A methionine begins the target chain, leading into a run of loops where isoleucines lie among polar and charged residues. These loops, on a transferase or one domain of it, are the site for an 81-residue minibinder. Every structure and outcome here is computed, and none has experimental support.

Target: MDIFIHHTAEISSEAKIGKGTKIWNDTQVREDCVIGKNCIIGKGVYIDKGVKIGDNCKIQNYACIYKGTNIGNGVFVGPHVVFANDKNPRAIKKSGQLKSESDWKIGQTKIKYGAAIGAGSIILPNVIIGKFSMIGAGSIVTKNVKDYATVFGNPAVERVVQKNKAKCRKK

Starting binder: MTALELIAEADAIAKSPEALSPEGKARRRELAARVVALAERDGVPVLELGMQRLPDGSRGRARRFIYEKDDGYRVATVRVD

A model of the two together, with the target as the first chain:
Amino acid sequence: MDIFIHHTAEISSEAKIGKGTKIWNDTQVREDCVIGKNCIIGKGVYIDKGVKIGDNCKIQNYACIYKGTNIGNGVFVGPHVVFANDKNPRAIKKSGQLKSESDWKIGQTKIKYGAAIGAGSIILPNVIIGKFSMIGAGSIVTKNVKDYATVFGNPAVERVVQKNKAKCRKK
Amino acid sequence: MTALELIAEADAIAKSPEALSPEGKARRRELAARVVALAERDGVPVLELGMQRLPDGSRGRARRFIYEKDDGYRVATVRVD
Repeated sequence: MDIFIHHTAEISSEAKIGKGTKIWNDTQVREDCVIGKNCIIGKGVYIDKGVKIGDNCKIQNYACIYKGTNIGNGVFVGPHVVFANDKNPRAIKKSGQLKSESDWKIGQTKIKYGAAIGAGSIILPNVIIGKFSMIGAGSIVTKNVKDYATVFGNPAVERVVQKNKAKCRKK
Repeated sequence: MTALELIAEADAIAKSPEALSPEGKARRRELAARVVALAERDGVPVLELGMQRLPDGSRGRARRFIYEKDDGYRVATVRVD
């Protein structure tokens, strides 16, 4: 059997788990999730209903992946990363009654191939994180991140990096 | 019915108003017994988990069955007490 699931992990029978994937302590995988092949899902991760995760992903401890998030192949999600899905998170309507699922729109967020998201980052709803991009630890991502970009901070902004290739190329 | 179909039925009852009724509990026990029987007949890998906190908030003895399907796995945790 080419799978490992720690006995404390709670896996819905309506979830599909790819071959070679390992799921560690206290992680919850909700119904209708799809997790690809050869993933490492850390301790205490929450994977909300219908979330899709591609192949060869590393999802580190205590990441929270809410409904509306789609994670591509080869993505690294650092520990304590949160993918928010409600742009206007209020507990109550104007009437004072509890807000229900019909009272808000689930944000859609896409994490493209090879992206890396640093520990403790918060990804706001309705963003696309480009392929091979890098999100610095502790970042608050409010806008799309271009392919190959490095961003960090609150709000996360692209860092311009120039290589000084001539001056000190002594190796 | 396949074991995965029986599990889906039990899960539907667990989410329904009947989940705590004597009839709903009895039906879920019956479906669990049928899943165990099918898994034993078909040689499905089984893990004895012992006492577990189940998704419905209850505690009970559980078994985990791992089904190969569509080039991947489906995982069922079934209360057996």

Each mutant carries swaps in the binder and is compared with the current lead, initially this starting design.

The first mutant combines P45L, R64N and D70R. Pro45 rests against the target's Met1, Arg64 hydrogen-bonds to the backbone of its His6 and Ala9, and Asp70 grazes its Lys16. This variant is predicted to be a much weaker binder than the current lead. It finds no reliable placement, perhaps because asparagine is too short to reach that backbone.

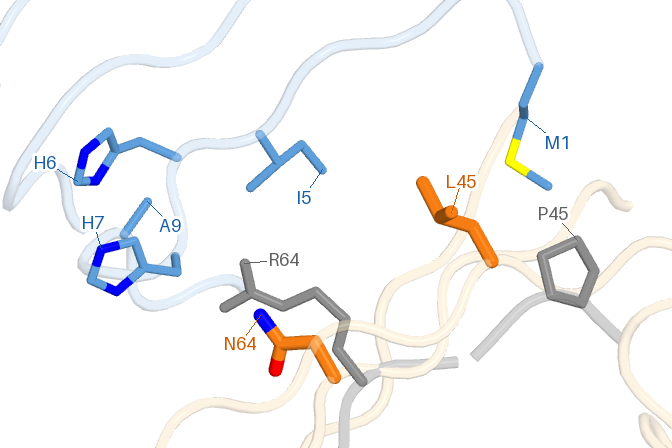
R64N and P45L near target Met1, His6 and Ala9, with old side chains gray, new ones orange and target residues blue. Each close-up shows one of several predicted models, with close polar atoms joined by dashes; the text follows the consensus of the predictions, so the two can differ.

Next come Y73D, V75W and A76Y, on the third strand. Tyr73 lies against the target's Met1, Asp2, Ile3 and Lys19 and bonds to the backbone of Asp2 and Ile17. Val75 contacts target Ile5 and Ile11 and pairs backbones with Ser13, which Ala76 brushes. The modelled interaction is greatly weakened, and no dependable complex forms. Aspartate probably suits the hydrophobic patch poorly, and tryptophan may crowd it.

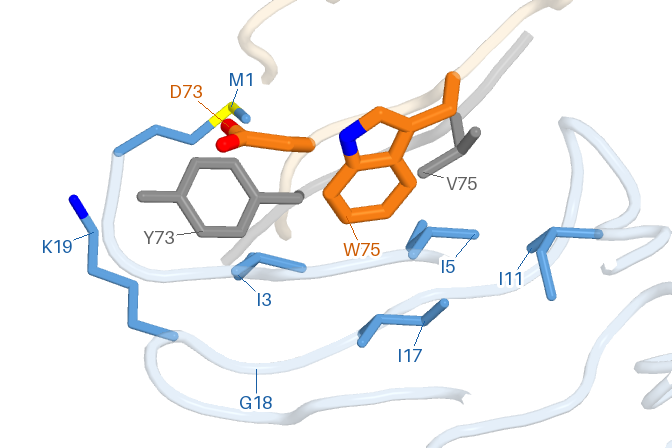
Y73D and V75W with target Met1, Ile3, Ile5 and Ile11.

K15R, E68A and R74L alter charged positions. Lys15 skims the target's Glu14 and Glu31, Glu68 forms a salt bridge with its Lys19, and Arg74 bonds to its Ser13 backbone while lying along Lys16. The predicted verdict is reduced binding. The placement becomes uncertain, plausibly because alanine and leucine cannot replace those polar links.

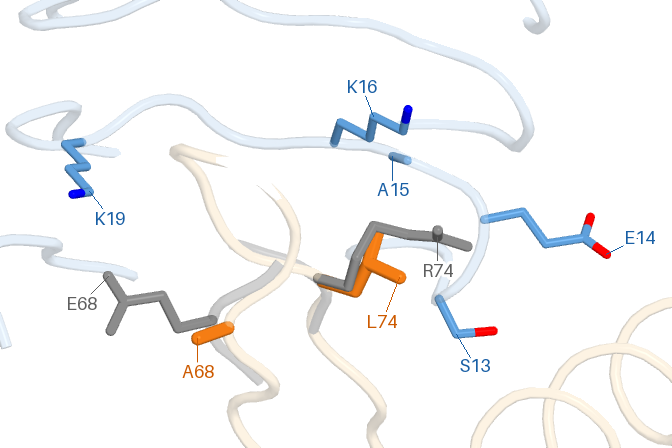
R74L and E68A with target Ser13, Lys16 and Lys19.

Y73Q changes only the tyrosine that spans the target's Met1, Asp2, Ile3 and Lys19. This mutant performs far worse in the prediction, with no settled position on the target. Glutamine can still make backbone hydrogen bonds, so the likely loss is the broad aromatic surface.

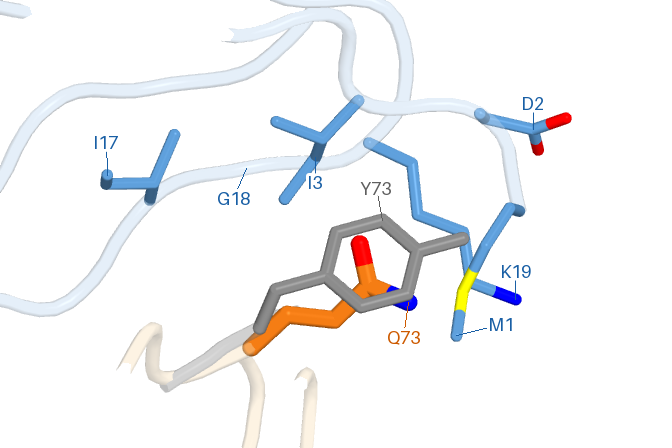
Y73Q with target Met1, Asp2, Ile3 and Lys19.

R53K replaces a first-strand arginine that just reaches the target's Glu10. The variant is computed to bind about as well as the current lead, which stays. Lys53 makes no lasting contact, suggesting that the original touch contributes little.

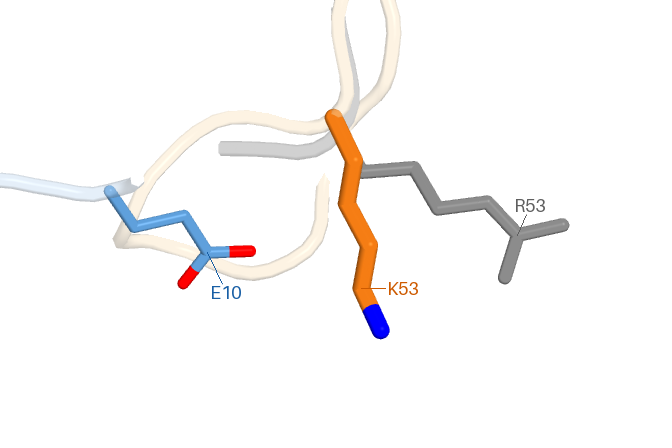
R53K beside target Glu10.

In the mutant with K69E, R74F and A76E, the original Lys69 has no regular partner, Arg74 meets the target's Ser13 and Lys16, and Ala76 brushes that serine. The predicted interaction is sharply weakened, and the binder cannot be placed with confidence. Phenylalanine lacks arginine's side-chain donors, and added negative charge may suit the region near target Glu14 badly.

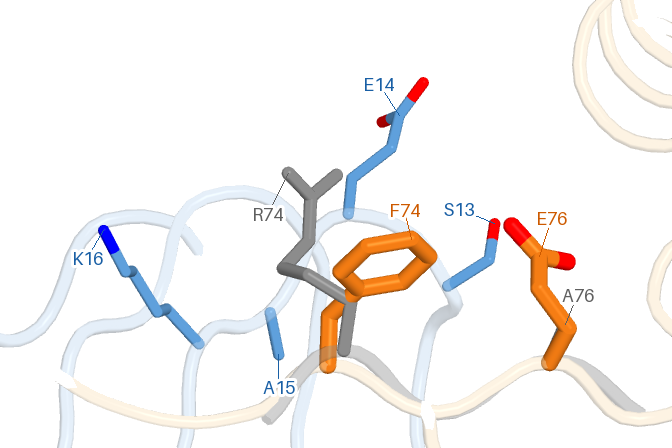
R74F and A76E with target Ser13, Glu14 and Lys16.

R64H, E68W and V75E replace the arginine at the target's His6 and Ala9, the glutamate paired with its Lys19, and the valine against its Ile5 and Ile11. The computed verdict is greatly reduced binding. No trustworthy arrangement emerges. Burying a carboxylate between isoleucines is probably costly, though any of the swaps could contribute.

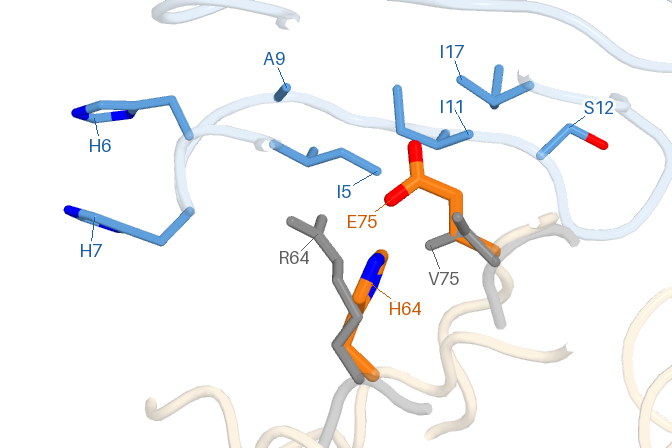
V75E and R64H, laid onto the earlier design's pose, with target Ile5, His6, Ala9 and Ile11.

L49F, Q52E and R64K surround the target's histidines. Leu49 leans on target His7, Gln52 grazes it, and Arg64 bonds to the nearby backbone. The mutant is predicted to perform worse, and its docking is unresolved. Lysine keeps the charge but lacks arginine's forked tip, which may matter for holding backbone carbonyls.

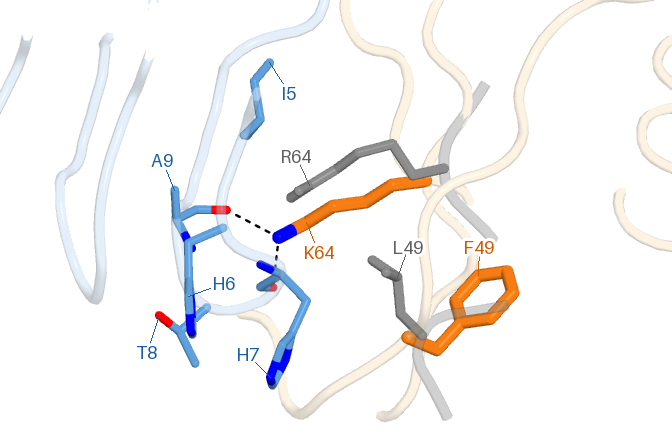
R64K and L49F with target His6, His7 and Ala9.

I7S, P45A and I66E remove nonpolar surface. The binder's Ile7 lightly meets the target's Ser13, Pro45 contacts its Met1, and Ile66 covers its Met1 and Ile3. This variant is expected to be a far weaker binder. It has no reliable pose, consistent with glutamate making a poor cover for those hydrophobic residues.

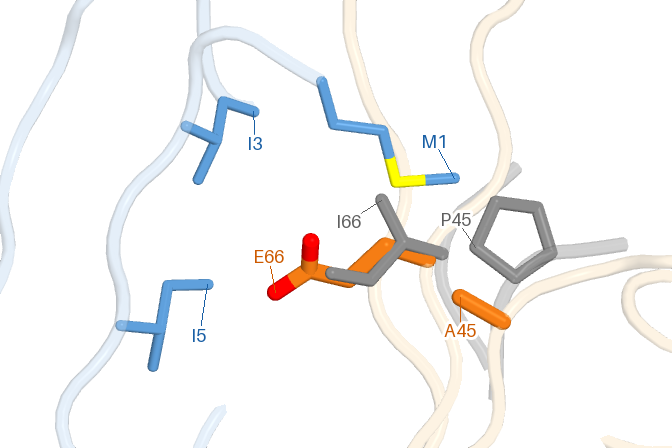
I66E and P45A with target Met1, Ile3 and Ile5.

K69E, Y73I and R74V change the unpartnered lysine, the tyrosine over the target's Met1 and Ile3, and the arginine at its Ser13 and Lys16. The modelled interaction is weakened, leaving the placement in doubt. Isoleucine and valine favor strands, but presumably lack the reach of the residues they replace.

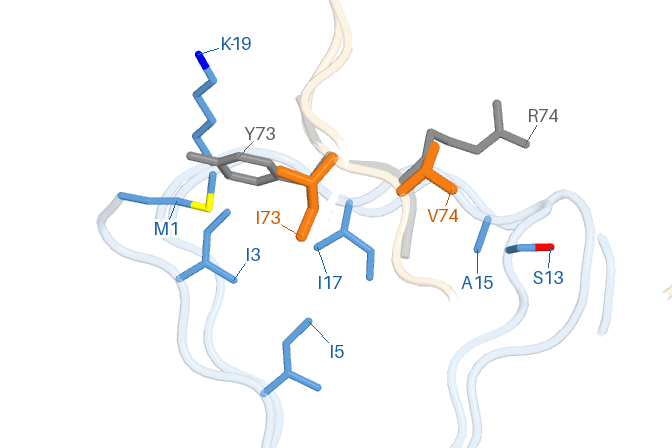
Y73I and R74V with target Met1, Ile3, Ser13 and Lys19.

Q52R lengthens a first-strand side chain that only grazes the target's His7. The predicted verdict is improved binding, and this mutant becomes the current lead. Arg52 hydrogen-bonds to the His7 backbone, probably helped by its extra reach. Elsewhere, the binder's Lys15 gains a salt bridge with target Glu14.

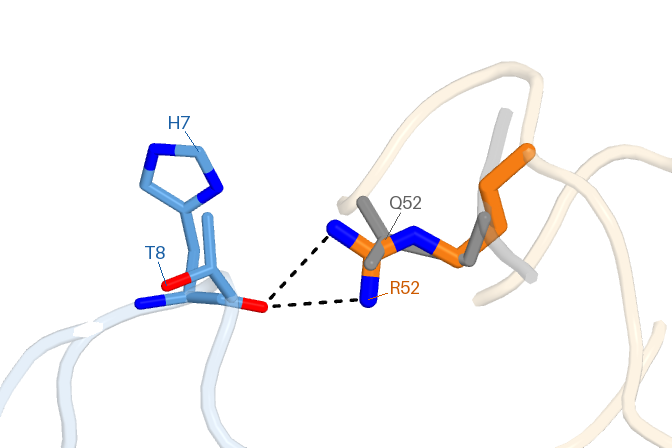
Q52R beside target His7 and Thr8.

L47Y, L49F and E68A replace the leucines now flanking the target's His7 and the glutamate paired with its Lys19. The mutant performs much worse in the computation and adopts no convincing pose. The rings may crowd the histidine, while alanine cannot form the salt bridge.

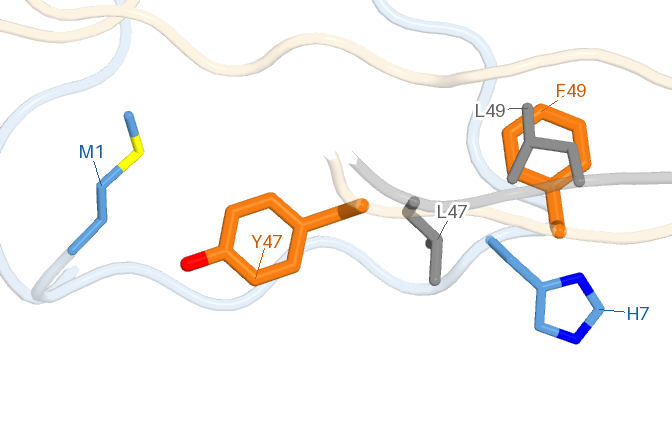
L49F and L47Y with target Met1 and His7.

A32S, G43K and L47N follow. Ala32, in the second helix, and Gly43, in a loop, have no steady partners, while Leu47 contacts the target's His7. This variant is predicted to be a stronger binder, and all three swaps are carried forward. Ser32 and Lys43 remain unengaged, and Asn47 just brushes target Ile5. The binder's Arg64 gains packing against that isoleucine and Glu68 against target Lys19, while Val75 loses its Ile5 contact and its backbone bond to target Ser13. These exchanges do not clearly explain the gain.

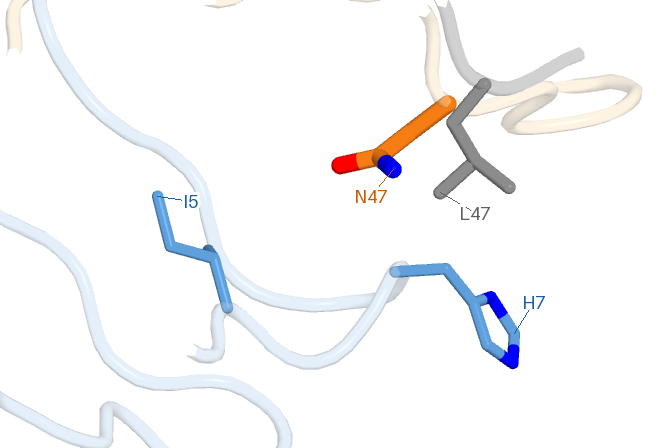
L47N with target Ile5 and His7.

P45E, K69E and G72T alter the proline on the target's Met1, the unpartnered lysine, and a glycine skimming target Ile17 and Lys19. The predicted interaction is greatly weakened. The binder shifts: Glu45 and Glu69 have no steady partners, and Thr72 only brushes target Lys16 and Ile17. Binder Glu48 and Ile66 gain contacts with target Arg30 and Ile5, respectively. These apparently cannot offset Asp11 releasing the target's Ser13, and Leu49 and Arg52 releasing its His7.

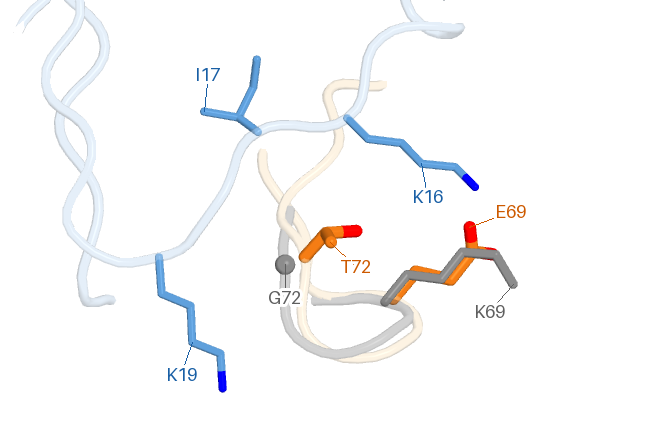
G72T and K69E with target Lys16, Ile17 and Lys19.

Another mutant joins L4R to P45E and G72T. Leu4, in the first helix, has no regular target contact, while Pro45 and Gly72 sit as before. The computed verdict is improved binding, making this the current lead. Arg4 stays unengaged, Glu45 lies against the target's Met1, and Thr72 against its Lys16. Binder Lys15 gains a hydrogen bond to target Ser13, and Ile66 reaches target Ile5.

In exchange, Arg52 and Arg64 lose their backbone bonds to target His7 and Ala9, Glu68 loses its packing on target Lys19, and Arg74 approaches the like-charged target Lys16. Since P45E and G72T also occur in the preceding mutant, the contrast suggests that K69E hurts, L4R helps, or both.

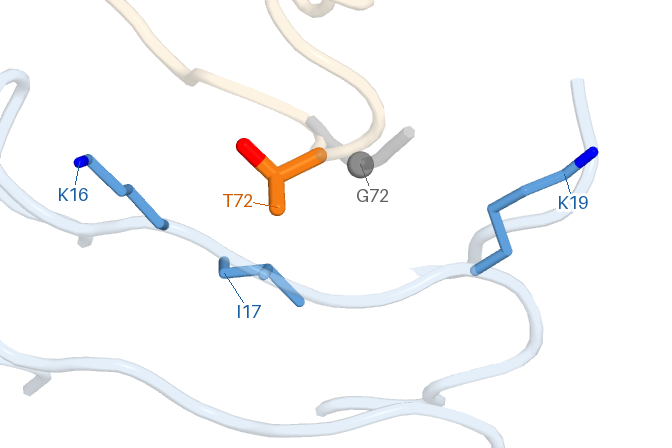
G72T with target Lys16, Ile17 and Lys19.

K15E, R64N and V75L change the lysine bonded to the target's Ser13 and Glu14, the arginine holding its Ile5 and His6 backbone, and the valine on its Ile11. The mutant is predicted to perform far worse, with no credible placement. Likely contributors are repulsion from Glu14 and asparagine's short reach.

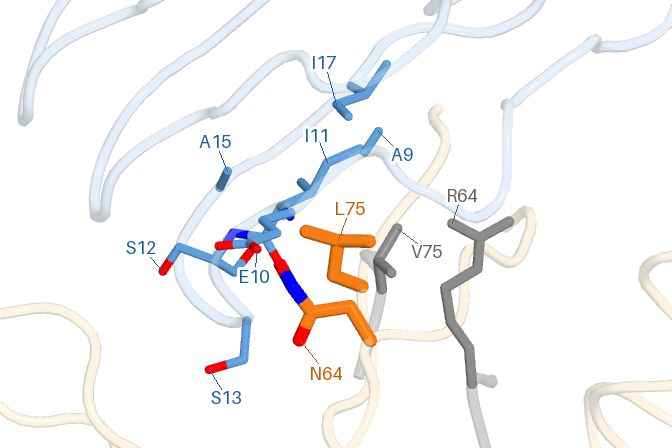
V75L and R64N with target Ile11, Ser13 and Ile17.

The best design therefore carries L4R, A32S, G43K, P45E, L47N, Q52R and G72T. It is predicted to bind far better than the start, through a confidently modelled interface.

Final binder: MTARELIAEADAIAKSPEALSPEGKARRRELSARVVALAERDKVEVNELGMRRLPDGSRGRARRFIYEKDDTYRVATVRVD

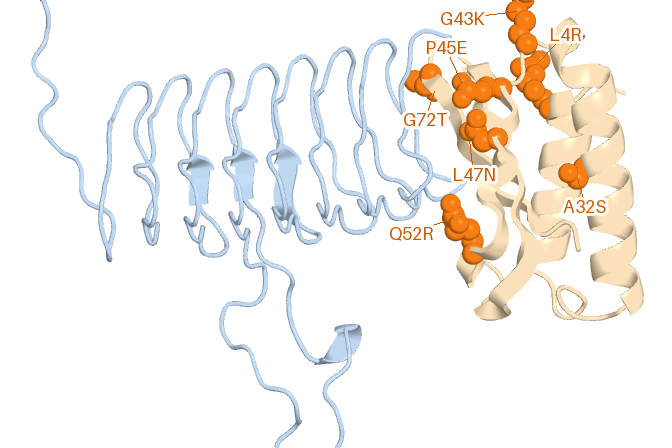
The final complex, with the target pale blue, the binder pale orange and the changed side chains as orange spheres.

The predictions favor an aromatic Tyr73 across the target's first residues and Lys19, with hydrophobic Ile66 and compact Val75 covering target Met1, Ile5 and Ile11. They favor long hydrogen-bond donors near the histidines: Arg64 for the target's Ile5 and His6 backbone, and Arg52, beside Leu49, for its His7. Binder Asp11 and Lys15 hold target Ser13, with the lysine also pairing with Glu14, while Thr72 and Arg74 lie along target Lys16.

The predictions disfavor replacing Tyr73, the only loss traced to a single swap. On the less direct evidence of combined swaps, they also disfavor acidic residues at binder positions 15, 66, 69 and 75, aromatic bulk at 47 and 49, and giving up Arg64, Glu68 or Arg74.